Student: The target is a secretion system C-terminal sorting domain-containing protein from a Cytophagales bacterium.

Target sequence: MGPCGSNGSARGIHFEEFAEDLQFTLFPNPAHDLVSLEIANPTSAAYTLTIMGMDGRTIETVVVNASEGSARVQQSISLQALSPGLYFINVTSGKQTLSQMVVKE

Starting nanobody, numbered sequentially: DVQLVESGGGSVQAGGSLRLSCAASGKFSYINVMGWFRQAPGKEREGVAAGDAGSRLTYYADSVKGRFTVSLDNAENTVYLQMNSLKPEDTALYYCAAYDIRRGYLRDDGFNFYWGQGTQVTVSS

Modelled complex:
Amino acid sequence: MGPCGSNGSARGIHFEEFAEDLQFTLFPNPAHDLVSLEIANPTSAAYTLTIMGMDGRTIETVVVNASEGSARVQQSISLQALSPGLYFINVTSGKQTLSQMVVKE
Amino acid sequence: DVQLVESGGGSVQAGGSLRLSCAASGKFSYINVMGWFRQAPGKEREGVAAGDAGSRLTYYADSVKGRFTVSLDNAENTVYLQMNSLKPEDTALYYCAAYDIRRGYLRDDGFNFYWGQGTQVTVSS
Repeated sequence: MGPCGSNGSARGIHFEEFAEDLQFTLFPNPAHDLVSLEIANPTSAAYTLTIMGMDGRTIETVVVNASEGSARVQQSISLQALSPGLYFINVTSGKQTLSQMVVKE
Repeated sequence: DVQLVESGGGSVQAGGSLRLSCAASGKFSYINVMGWFRQAPGKEREGVAAGDAGSRLTYYADSVKGRFTVSLDNAENTVYLQMNSLKPEDTALYYCAAYDIRRGYLRDDGFNFYWGQGTQVTVSS
């Protein structure tokens, strides 16, 4: 992460310095049939979750809506239909996508 | 724009051991997850083992559990695969993979990973 400099030369230039990095947690990991996803500081009305295999193949896509006034987003994700193995949970919000590894036992 | 350089492949008799290594270089945003795939002639490529240096989570295919050990040196962006008790069924072209798991802006496929060119492992009976 390099320094983010404003280009303060021109009026009317809007720079979104307060856009936060997307962050979420998965637990338990490793998981059996169920993994919980949590976003502690939701900044979007909706998040797109993608379950992806180790080879990069998309398996399932889910849209999760953040309730207004909620301090966090929580979503249970079923892994029952998946073979034991390594998967990635991709979470997309607006301009950002973050991935985390999950192991199904 | 990421290059993965594998080494350590070769020929060995059943029961023997080999140690593969793979170093990532070039321009990438964040790599903590690296792993190994393999492809035998006439078969589809399959995942073998992977690790996440940050969480210390590891994954092994059932066929290699207890015989193979994956380890990562995150400071050197290098993954190793120690292969013990090798069997003829382990004969394959082994590929290193690296996963760029953090993205600042939306991209076409939503996820990036990189492959090496592969290193041959041959286990004779």

Tutor: All structures and binding effects here are computed predictions, not measurements.

Student: The first variant is G104N in the binder's CDR3, where glycine only grazes target K95 and Q96. How does it fare?

Tutor: It ranks better and becomes the incumbent. Asparagine grazes the same residues, but the pose shifts and binder R103 meets target T97. Replacing flexible glycine may help organize the loop.

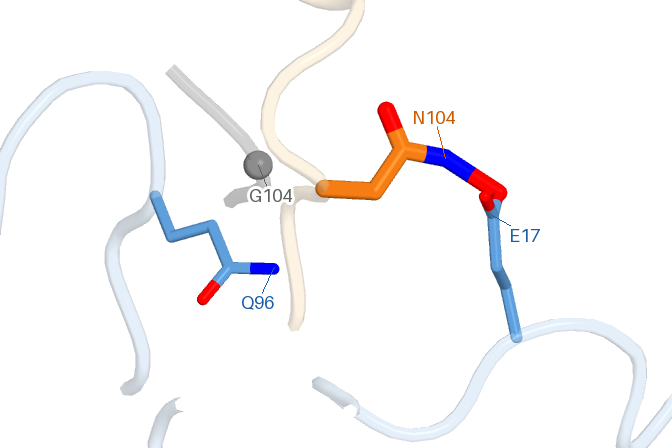
G104N near target E17 and Q96, with the old side chain gray, the new one orange and target residues blue. Here and below, any dashes link polar atoms that lie close in one sampled model; a bond that most other predictions lack is treated as absent in the text.

Student: What about I101L with Y105P, both in CDR3? Isoleucine touches target S99 and shares a backbone hydrogen bond with it, while tyrosine rests on target K95.

Tutor: This pair ranks better, and both substitutions carry forward. Leucine keeps the bond and adds target F88, while proline settles against target T50, M52 and N90. As the pose shifts, binder N104 replaces R103 at target T97, and binder Y30 reaches target L98. Broader nonpolar contact probably helps, though neither substitution is isolated.

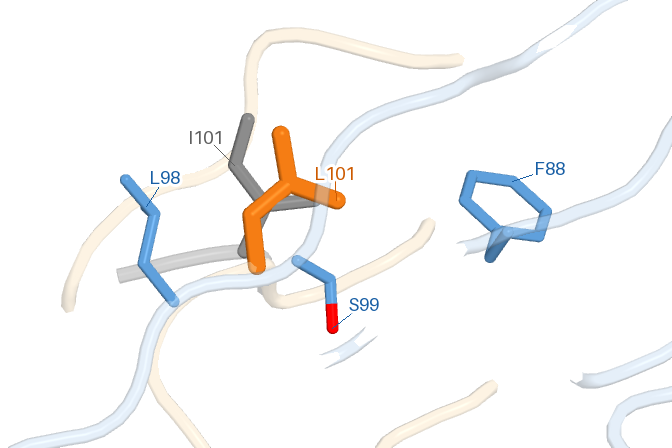
I101L beside target F88, L98 and S99.

Student: Next come S29R in CDR1 and F113P in CDR3. Serine has no stable partner, and phenylalanine lies against target D55.

Tutor: The variant ranks far better, making it the incumbent. Arginine also lacks a stable partner, proline stays by target D55, and binder L106 gains target T92. These small differences hardly explain so large a gain, although proline may stiffen the loop.

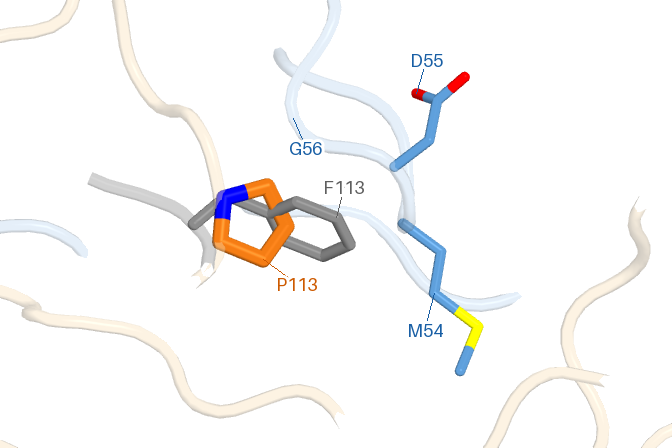
F113P with target M54, D55 and G56.

Student: And Y59D with Y99P? In CDR2, Y59 covers target M54, G85, L86 and V103. In CDR3, Y99 touches target M54 and F88 and hydrogen-bonds to the M54 backbone.

Tutor: They rank far worse, and the complex cannot be placed reliably. Putting a charge against a hydrophobic patch could be costly, as could losing Y99's ring and hydrogen bond.

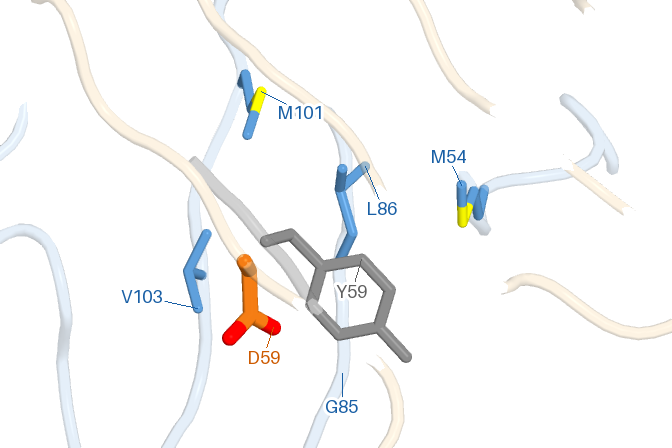
Y59D with target M54, G85, L86, M101 and V103.

Student: In CDR1, Y30 leans on target L98. What does Y30M do?

Tutor: The ranking is about the same, so tyrosine stays. Methionine also reaches target L98, suggesting that this contact needs no aromatic ring.

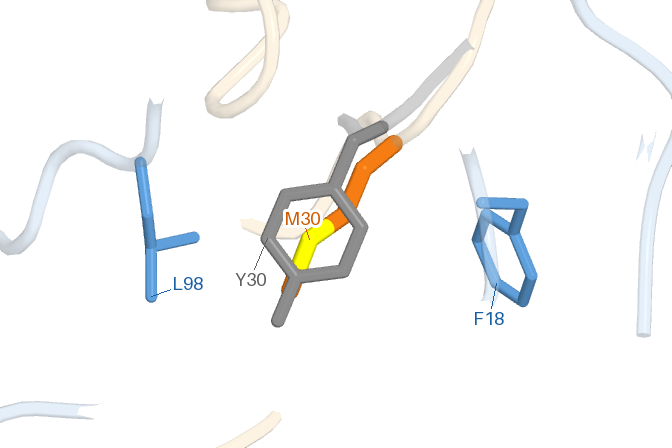
Y30M near target F18 and L98.

Student: How about L101M and L106N in CDR3? L101 touches target F88 and S99, bonding to the latter's backbone, and L106 sits against target T48 and T92.

Tutor: They rank level with the incumbent, which remains. Methionine preserves leucine's contacts and adds target Q100, while asparagine trades its predecessor's packing for a hydrogen bond to target T50. This threonine-rich area seems to accept a polar partner.

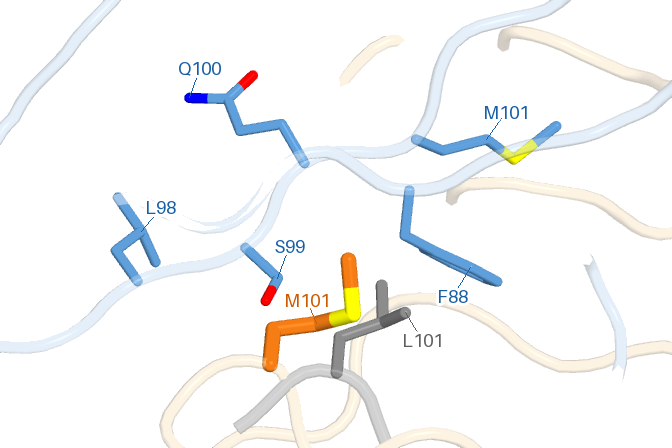
L101M among target F88, L98, S99, Q100 and M101.

Student: Take Y59V with F111L. Y59 spans the target patch from M54 to V103, and F111, in CDR3, contacts target M52, F88 and S99.

Tutor: That combination ranks worse. Valine loses target M54. Leucine retains target F88 and forms a backbone hydrogen bond with target G56, but gives up M52 and S99. Reduced coverage of the target's methionines may be the cost.

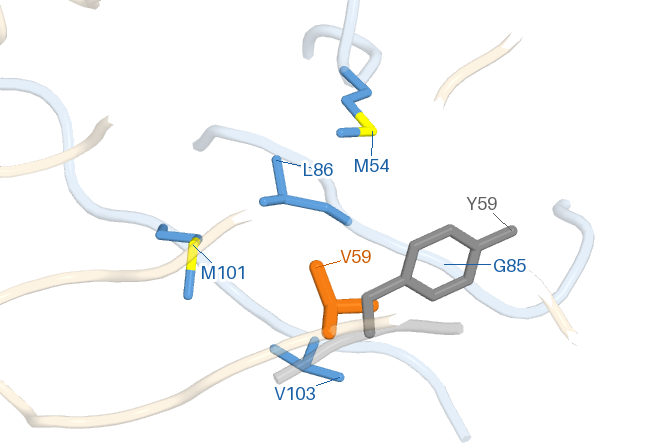
Y59V facing target M54, G85, L86, M101 and V103.

Student: What happens with N104G and P113L? Asparagine lies against target T97, and proline against target D55.

Tutor: The variant ranks worse. Leucine keeps target D55, but glycine only brushes T97, the pose moves, and binder P105 leaves target T50, M52 and N90. Both substitutions loosen the backbone, which may unsettle CDR3.

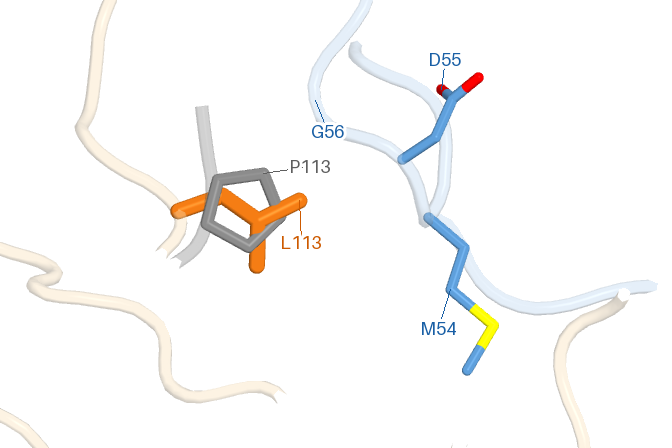
P113L near target M54, D55 and G56.

Student: Consider Y99W and F111Y. Both original rings touch target F88. Y99 also touches and hydrogen-bonds to target M54, while F111 reaches target M52 and S99.

Tutor: Together they rank worse. Tryptophan still touches target M54 and F88 but lacks the hydrogen bond, and the new tyrosine makes no lasting contact. Extra bulk or an added hydroxyl may fit poorly around target F88.

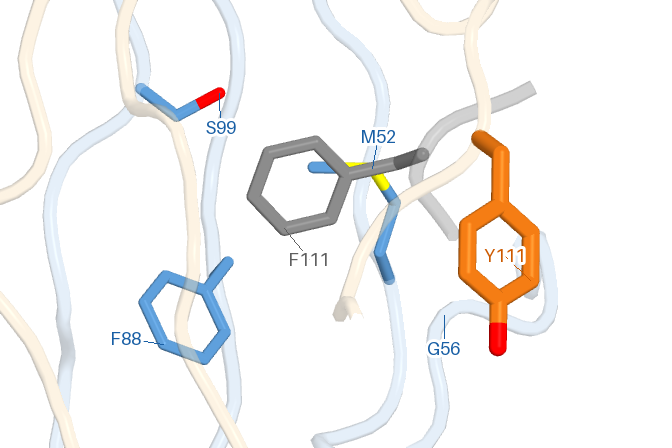
F111Y with target M52, G56, F88 and S99.

Student: And L101F with R102I in CDR3? Leucine has its backbone bond to target S99 and its contact with F88, and arginine rests on target L98.

Tutor: These rank far worse. Phenylalanine still touches both target residues, but the backbone bond disappears, and isoleucine merely skims target T97 and L98. Binder P105, L106 and F111 also lose some contacts. The larger ring may push the loop out of position, though R102I could contribute.

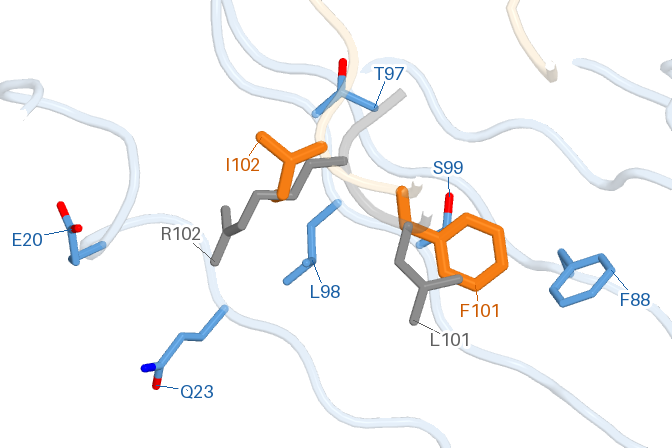
L101F and R102I with target E20, Q23, F88, T97, L98 and S99.

Student: What of Y59W alone, where tyrosine covers target M54, G85, L86 and V103?

Tutor: Its rank is essentially unchanged, and the incumbent stands. Tryptophan covers the same residues, so the patch apparently accepts either large aromatic.

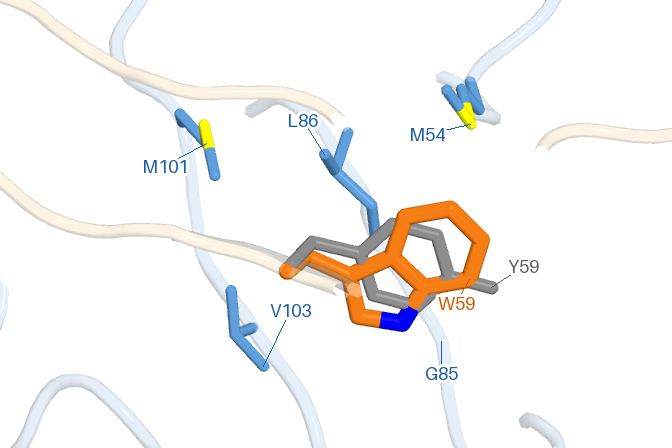
Y59W over target M54, G85, L86, M101 and V103.

Student: Now Y59N with L101V, replacing the tyrosine on that patch and the leucine against target F88 and S99?

Tutor: The result ranks far worse. Asparagine loses target M54 and G85. Valine keeps the backbone bond to target S99 and touches L98, but no longer reaches F88. The bond alone appears insufficient when hydrophobic coverage shrinks at both positions.

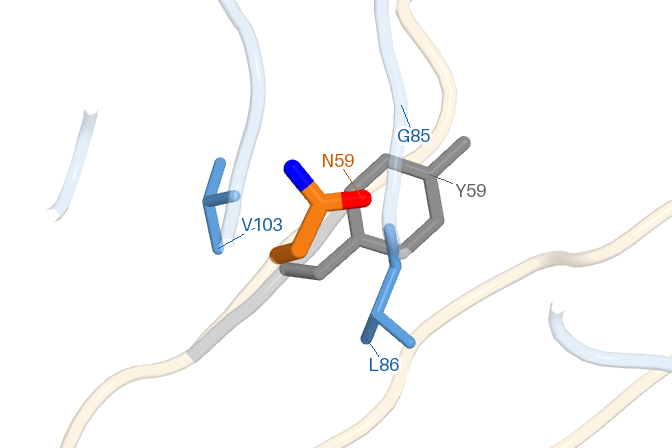
Y59N beside target G85, L86 and V103.

Student: How do V33P in CDR1 and L57V in CDR2 compare? V33 contacts target F88 and M101, and L57 contacts target N29, P30, M101 and V103.

Tutor: They rank about even and are not kept. Proline loses target M101 and valine loses target P30, while binder D52 comes against target M101. That contact may compensate, or these positions may simply be tolerant.

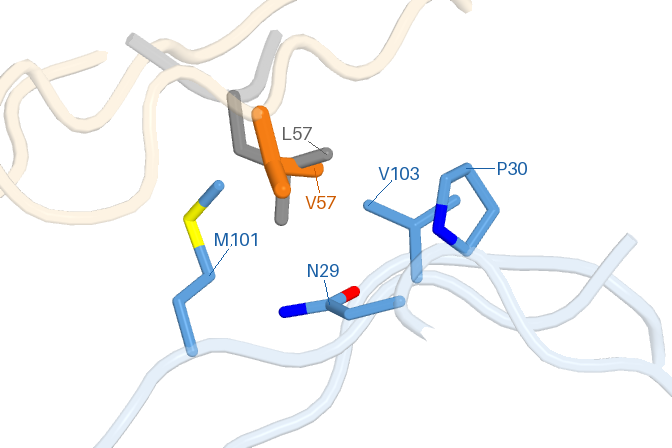
L57V with target N29, P30, M101 and V103.

Student: What about R102L with F111I? Arginine touches target L98, and phenylalanine touches target M52, F88 and S99.

Tutor: Their ranking roughly matches the incumbent's, so it stays. Leucine only brushes target T97 and L98. Isoleucine holds target M52 and F88 and adds a backbone hydrogen bond with G56, while binder G110 bonds to target T58. These gains may offset the losses, and a ring at binder position 111 looks dispensable.

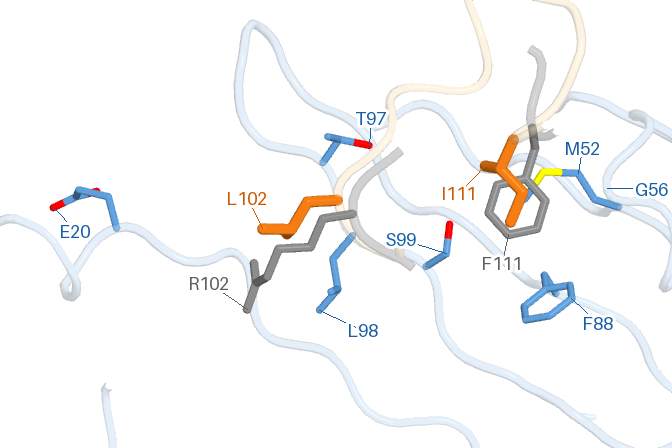
F111I and R102L with target E20, M52, G56, F88, T97, L98 and S99.

Student: And R102D by itself, replacing the arginine against target L98?

Tutor: It ranks worse. Aspartate just grazes target T97, binder L106 loses target T92, and framework residue F37 loses target D55. Leucine also had little contact here, so the negative charge may matter, perhaps because target E20 is nearby.

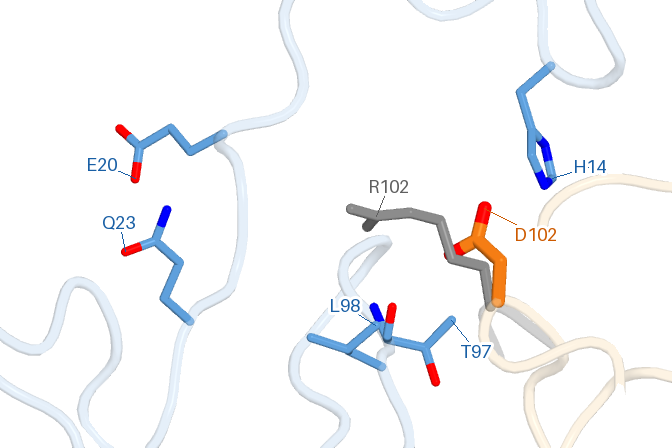
R102D near target H14, E20, Q23, T97 and L98.

Student: What do L101N and R102S give? Leucine touches target F88 and bonds to S99, and arginine lies on target L98.

Tutor: This variant ranks worse. Asparagine keeps the backbone bond and adds another hydrogen bond to target S99, but loses F88. Serine scarcely reaches target T97, and the pose shifts. Extra hydrogen bonding seemingly cannot replace the lost packing.

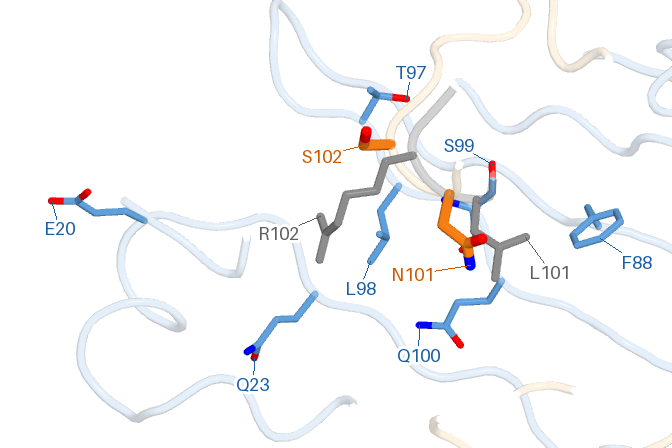
L101N and R102S with target E20, Q23, F88, T97, L98, S99 and Q100.

Student: Which design is best overall?

Tutor: The incumbent carrying S29R, I101L, G104N, Y105P and F113P. It ranks far better than the start, with a confidently predicted interface.

Final sequence: DVQLVESGGGSVQAGGSLRLSCAASGKFRYINVMGWFRQAPGKEREGVAAGDAGSRLTYYADSVKGRFTVSLDNAENTVYLQMNSLKPEDTALYYCAAYDLRRNPLRDDGFNPYWGQGTQVTVSS

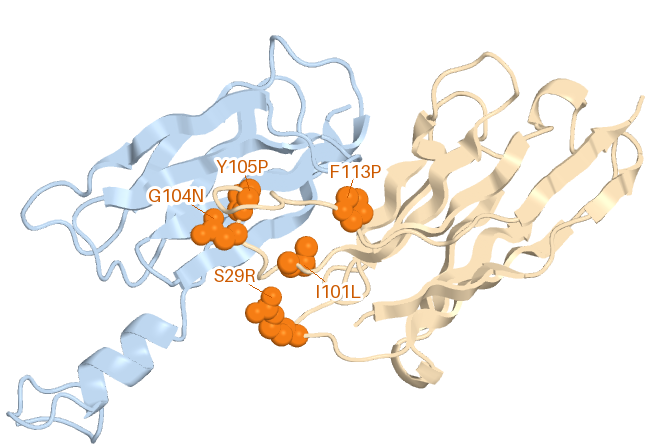
The final complex, with the target pale blue, the binder pale orange and side chains that differ from the start as orange spheres.

Student: So what does this target want from a binder?

Tutor: The predictions favor covering its hydrophobic strand surface around M52, F88, L86 and V103, along with loop residue M54. On the binder, that means tyrosine or tryptophan at 59, tyrosine at 99, and phenylalanine or possibly isoleucine at 111. Position 101 suits leucine or methionine, which reach target F88 while keeping the backbone bond to target S99. N104, P105 and P113 may hold CDR3 in shape, while binder positions 30, 33, 57 and 106 tolerate some change.

The predictions disfavor aspartate at binder position 102. They also argue against small side chains at 59, phenylalanine, valine or asparagine at 101, and enlarging the rings at 99 and 111, though those warnings rest on paired substitutions.